# Nanobody design against a bacterial antibiotic biosynthesis monooxygenase

Target, antibiotic biosynthesis monooxygenase: MIWRRRKEMVAVVAKIRVQEGKMEEALKSMRAFLPHVAQEEGTLLYTVNRDPSDPNLMVVIERYRDHAAFQAHASSPQMAEFFGKAQSFIAAPPELMLLEEIASA

Starting nanobody, numbered sequentially along the chain: QVQLQESGGGLVQAGGSLRLSCAKSGRTFILLVQGWFRQAPGKEREFVAAINWESDRTNYADSVKGRFTILRDKGMNTAYLQMNSLEPEDTAVYYCAAIDLDVSRQTLEIFWGQGTQVTVSS

Modelled complex:
Amino acid sequence: MIWRRRKEMVAVVAKIRVQEGKMEEALKSMRAFLPHVAQEEGTLLYTVNRDPSDPNLMVVIERYRDHAAFQAHASSPQMAEFFGKAQSFIAAPPELMLLEEIASA
Amino acid sequence: QVQLQESGGGLVQAGGSLRLSCAKSGRTFILLVQGWFRQAPGKEREFVAAINWESDRTNYADSVKGRFTILRDKGMNTAYLQMNSLEPEDTAVYYCAAIDLDVSRQTLEIFWGQGTQVTVSS
Repeated sequence: MIWRRRKEMVAVVAKIRVQEGKMEEALKSMRAFLPHVAQEEGTLLYTVNRDPSDPNLMVVIERYRDHAAFQAHASSPQMAEFFGKAQSFIAAPPELMLLEEIASA
Repeated sequence: QVQLQESGGGLVQAGGSLRLSCAKSGRTFILLVQGWFRQAPGKEREFVAAINWESDRTNYADSVKGRFTILRDKGMNTAYLQMNSLEPEDTAVYYCAAIDLDVSRQTLEIFWGQGTQVTVSS
């Protein structure tokens, strides 16, 4: 058994700064994208969150089976459609924390 | 910095065909996807097609499915949009786009070309 395969689970925190007044547009666009994400084999968790203290910050919390699963998500043509449309409502390039998941409940 | 150069636009009669090219130059970290968007006068820029750079899996806007084909040539660092059965409603400026993961800045980036005009006359 090769140790590296199960120990490479990936967590991502994506911070998406939304333009003033555009959060409803951003949520609508994200909801249109979510059905595709739900069918991604290696995507284990994908939640879209608002910060109650920062009305223009959207945070996506994500879990992937491995780095290859993250790459499949990030490079999907459906992600390209979403991200291209997102240019109308984001204020800056999304920031990604790419994390190795070392424990969970 | 990534530079994208579109070519292949022009005037064509309805029912005709055009092939657009998008040559990519400059440095990227990880190219994820290359795609095409278009903008008609007075309208928002809209998605046309995209291709996963590594696997060549594709996605198309419903309005172009069956008529347009996106292709890539990794050796030439170029994406193509084959447009068949063109309609006047396809008239727009077509923009190439590249989506890149910049691992050093930890950002998801999109780069755009200057656009190439496609005009379909009836």

All structures and binding effects described here are computed predictions, not experimental measurements.

## CDR3 and its neighbours

The Q106R variant ranks about level with the starting nanobody, which remains the parent sequence. Both side chains allow this CDR3 position a backbone-to-backbone hydrogen bond with L96, on a target strand. Arginine loses a further hydrogen bond to that backbone, so the main-chain pairing may be what matters most.

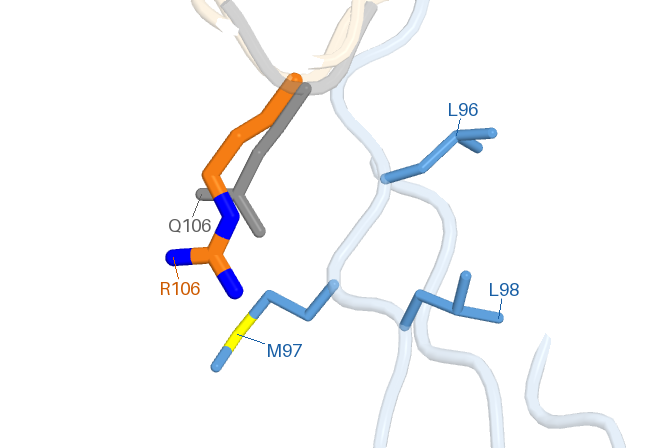
Q106R beside target L96, M97 and L98, with the old side chain gray, the new one orange and target residues blue. The close-ups each come from a single predicted structure, whose polar contacts are dashed; a bond that most other predictions lack is treated as absent in the text.

I110N ranks far lower and is dropped. The CDR3 isoleucine rests against F83 and Q87 on a target helix, whereas the asparagine variant yields no reliable model of the complex. A polar amide is probably a poor substitute for hydrocarbon next to the phenylalanine ring.

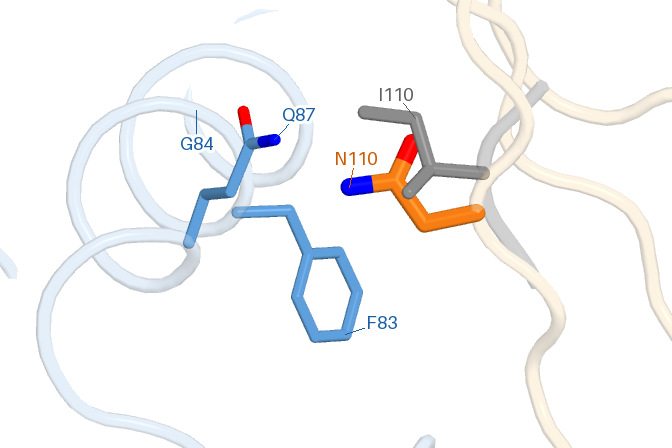
I110N with target F83, G84 and Q87.

Predicted affinity is lower for L32V/T107P, and the parent stays. In CDR1, the shorter valine loses the leucine's hold on target A74 and S75. In CDR3, proline keeps the threonine's contact with target P93 but not E95, and neighbouring Q106 loses its main-chain pairing with target L96. Proline's constrained backbone may disturb the loop, although either swap could be responsible.

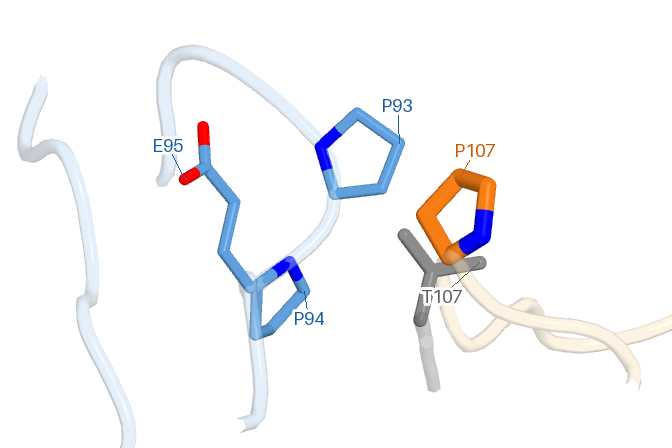
T107P with target P93, P94 and E95.

L32M/L108K is expected to be a much weaker binder and is set aside. Methionine 32 only grazes target S75. Lysine 108 preserves the leucine's packing on target F83 and its backbone bond with P94, and adds a hydrogen bond to the A74 backbone. That bond may not repay the cost of placing a charge in nonpolar surroundings, but the loss at 32 could also contribute.

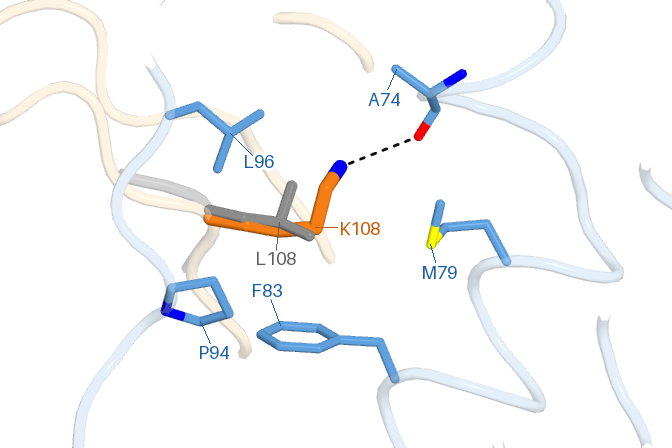
L108K among target A74, M79, F83, P94 and L96.

T107S/L108I ranks lower, so neither swap is kept. Serine lacks threonine's methyl group and trades packing on target P93 and E95 for faint contact with P94 and L96. Isoleucine 108 lies against target F83 and L96 but loses the backbone bond with P94, while binder E109 leaves target P93. Together these changes suggest a looser fit along the strand.

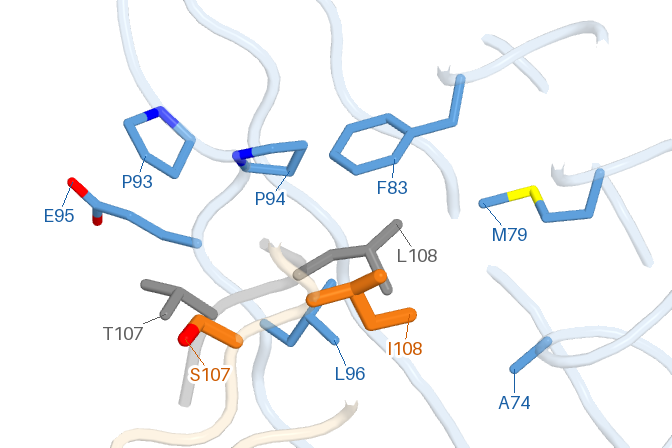
T107S/L108I with target M79, F83, P93, P94, E95 and L96.

With L108R/I110L, predicted affinity is far lower, and the parent is unchanged. Both original residues press on target F83, and the variant has no dependable binding pose. Arginine brings charge to a nonpolar patch and leucine changes the branching at 110, but their effects cannot be separated.

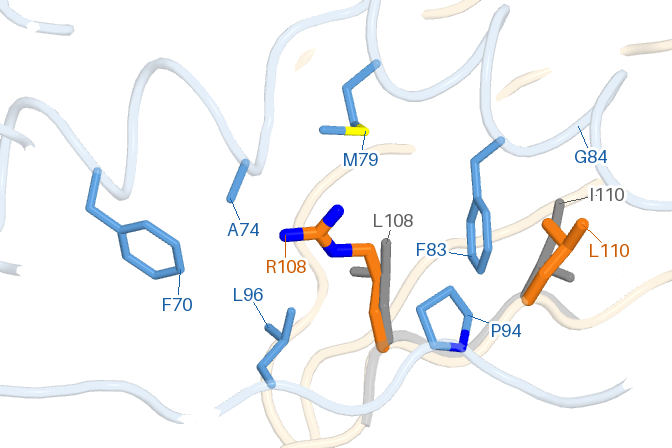
L108R/I110L with target M79, F83, G84, P94 and L96.

## CDR2 and the CDR3 contact patch

N52S/E109L ranks far higher and becomes the parent sequence. In CDR2, serine keeps the asparagine's hydrogen bonds to target S75, including its backbone, while giving up packing on S75 and P77. In CDR3, glutamate 109 lies against target P93, and its leucine replacement only brushes F83. Elsewhere, binder R57 gains contact with target P77 and framework W112 with target G84, while binder T107 leaves P93. A smaller residue at 52 may let the surfaces settle together, and removing a charge at 109 may ease burial, but neither swap is tested alone.

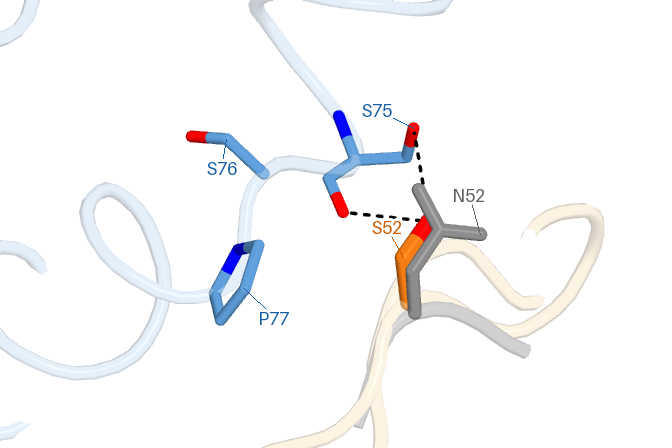
N52S with target S75, S76 and P77.

L108M raises predicted affinity and is carried forward. In this parent, leucine contacts target F83 and L96, whereas methionine contacts F83 and M79. Its flexible, unbranched side chain plausibly reaches further toward the helix while staying nonpolar.

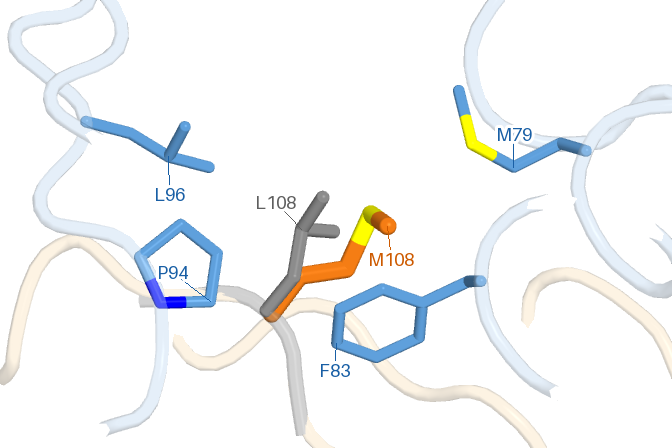
L108M among target M79, F83, P94 and L96.

V33A/T107L is expected to be a stronger binder, and both swaps join the parent. In CDR1, alanine retains only slight contact with target S75 and A80, where valine sits against A80. Leucine 107 exchanges the threonine's hydrogen bond to the target P94 backbone for packing on P93 and E95, and binder M108 gains a main-chain bond with P94. Better seating along the strand is a plausible explanation, though the smaller residue at 33 may also help.

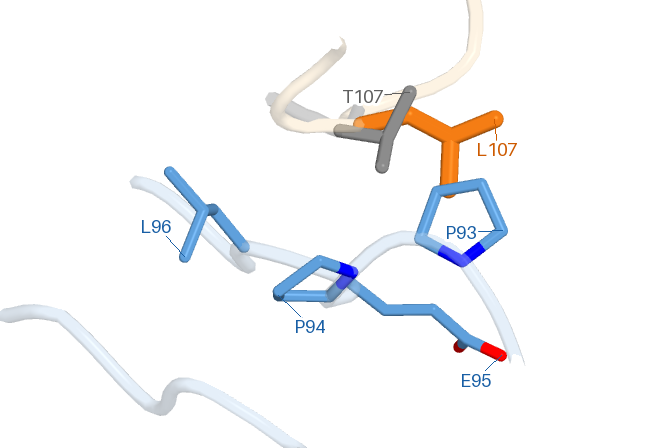
T107L with target P93, P94, E95 and L96.

M108Y leaves the ranking essentially unchanged, so methionine stays. Tyrosine keeps the contacts with target M79 and F83 and the backbone bond with P94, and adds packing on A74, P94 and L96. The site appears to have room for a ring, but the wider contact brings no predicted benefit.

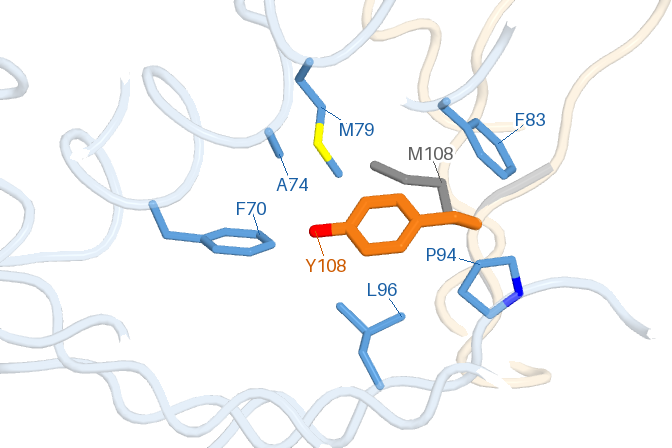
M108Y among target F70, A74, M79, F83, P94 and L96.

A33R/L101P ranks far lower and is discarded. In the parent, A33 lightly touches target S75 and A80, and CDR3 residue L101 grazes target F70 and L96. The variant gives no trustworthy pose. Arginine could crowd the helix or proline could distort CDR3, so light contact need not mean that a position is free to change.

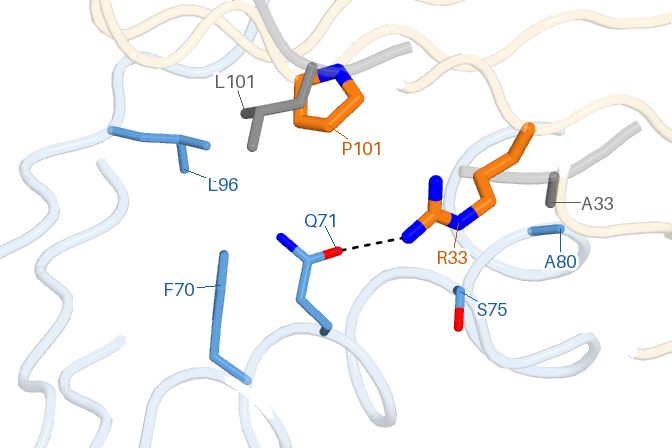
A33R/L101P with target F70, Q71, S75, A80 and L96.

## Across the binding face

Predicted affinity is about the same for R57N/Q106L, which is not adopted. In CDR2, arginine hydrogen-bonds to target S75 and the A72 backbone and lies against S76 and P77; asparagine keeps only the P77 contact. Leucine 106 preserves the main-chain pairing with target L96 and also packs on it. Either both swaps matter little, or a loss and a gain cancel.

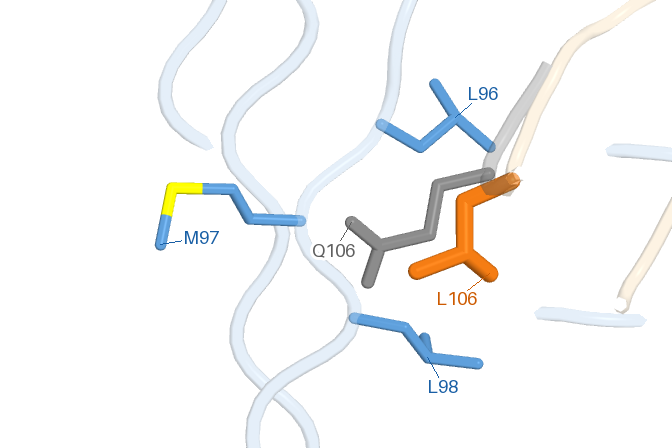
Q106L beside target L96, M97 and L98.

I99M ranks alongside the parent, which keeps its isoleucine. Both side chains at this CDR3 position rest on target A80 and F83, suggesting that either nonpolar shape can cover this part of the helix.

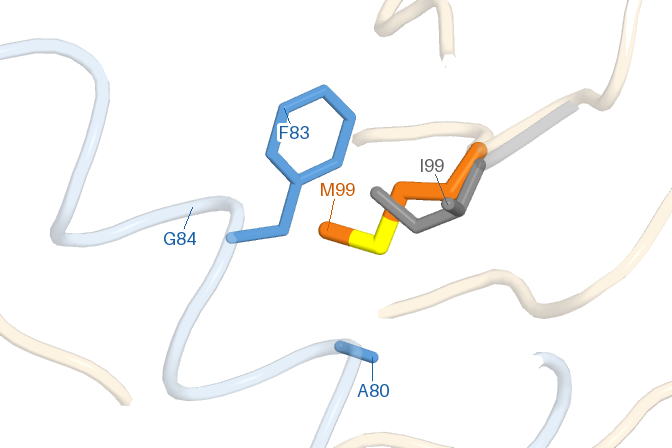
I99M with target A80, F83 and G84.

T28S is expected to bind about as well as the parent and is not retained. Neither residue at this CDR1 position makes lasting contact with the target, consistent with the lack of effect.

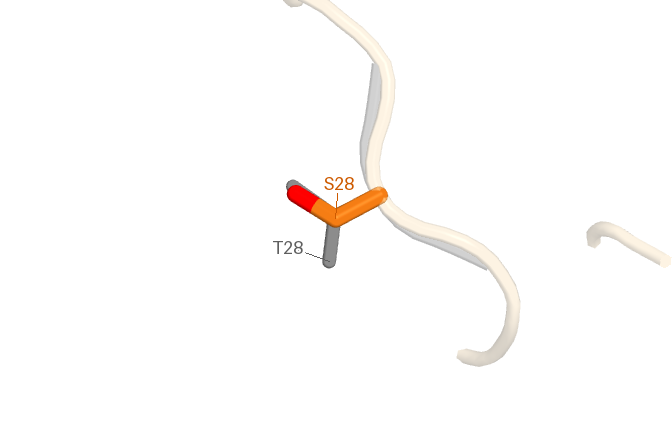
T28S, with no target residue close enough to be drawn.

N59L makes no clear difference to predicted affinity, and asparagine stays. Both CDR2 residues lie against target P77 and Q78, but leucine replaces a hydrogen bond to E81 with simple packing. That bond seems dispensable, at least when other contact takes its place.

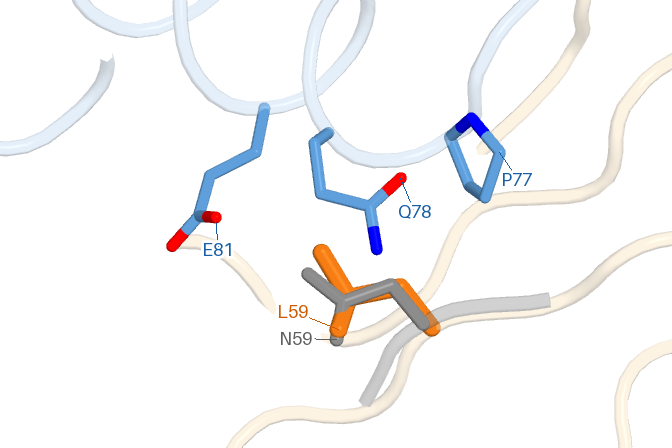
N59L with target P77, Q78 and E81.

L107I/M108L ranks about the same, leaving the parent in place. Isoleucine 107 covers target P93 and E95 as leucine does. Leucine 108 keeps target F83 and the backbone bond with P94, trading M79 for packing on P94. The earlier advantage of methionine may therefore depend on its neighbours, or be offset here by the swap at 107.

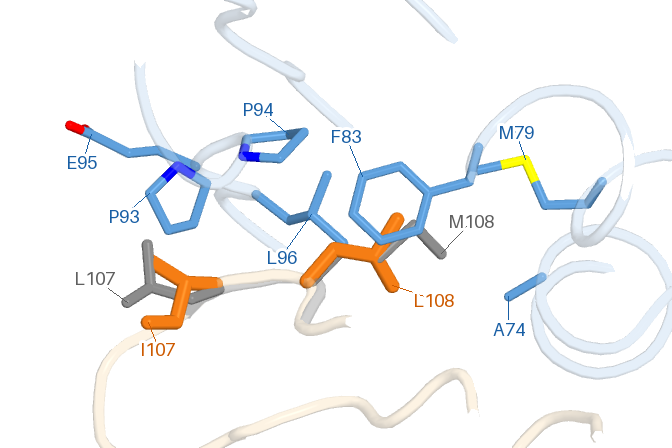
L107I/M108L with target M79, F83, P93, P94, E95 and L96.

L107V/I110Y is expected to be a weaker binder and is not kept. Valine still meets target P93 and E95. Tyrosine retains the isoleucine's contacts with target F83 and Q87, adding G84 and a hydrogen bond to the A80 backbone. These contacts do not explain the decline, which could come from either swap.

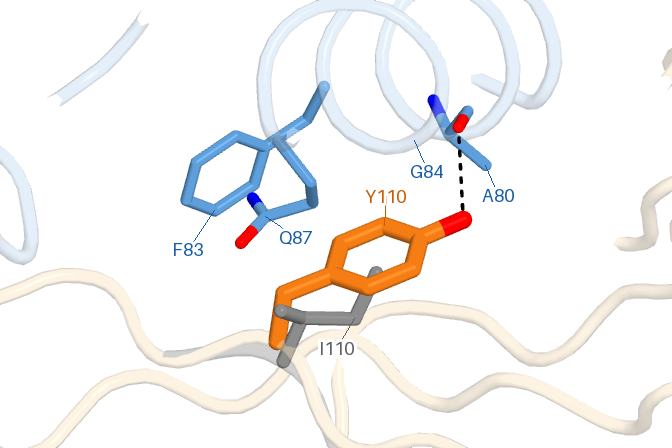
I110Y with target A80, F83, G84 and Q87.

## The final design and what the target favors

The best design carries V33A/N52S/T107L/L108M/E109L. It ranks far higher than the starting nanobody, and its interface is predicted with confidence.

Final sequence: QVQLQESGGGLVQAGGSLRLSCAKSGRTFILLAQGWFRQAPGKEREFVAAISWESDRTNYADSVKGRFTILRDKGMNTAYLQMNSLEPEDTAVYYCAAIDLDVSRQLMLIFWGQGTQVTVSS

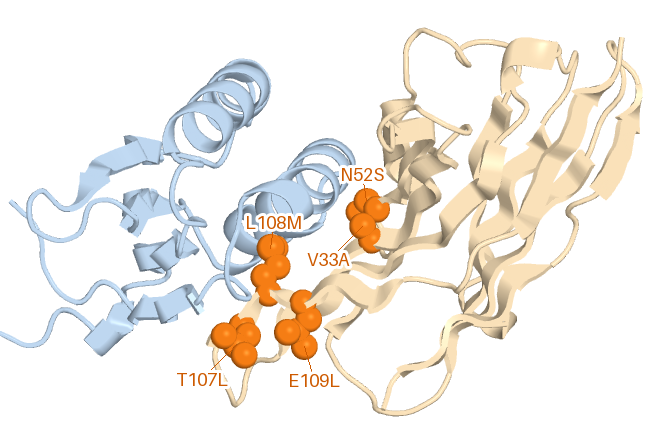
The final complex, with the target pale blue, the binder pale orange and side chains that differ from the start as orange spheres.

The predictions favor nonpolar cover around target F83, supplied by binder positions 99, 108 and 110. Isoleucine or methionine serves at 99. Methionine is favored at 108, with tyrosine comparable and leucine comparable alongside I107. Isoleucine is the safest choice at 110, since every variant that replaces it ranks lower, though only asparagine is tested alone.

Along the target strand, the favored arrangement has main-chain hydrogen bonds from binder 106 to target L96 and from binder 108 to target P94. The side chain at 106 is tolerant, while leucine or isoleucine at 107 covers target P93 and E95.

Around target A74 to P77, the best design keeps binder L32 and uses a small hydrogen-bonding serine at 52, whose predicted gain is shared with leucine at 109. Binder R57 and N59 add polar contacts but appear replaceable, and framework F37, F47 and W112 lie against target E81 and G84.

The predictions argue against asparagine at binder position 110. On the evidence of paired swaps, they also caution against positive charge at 108 or 33, proline at 101 or 107, serine at 107 and replacing L32. Extra contacts alone are no guarantee of higher predicted affinity.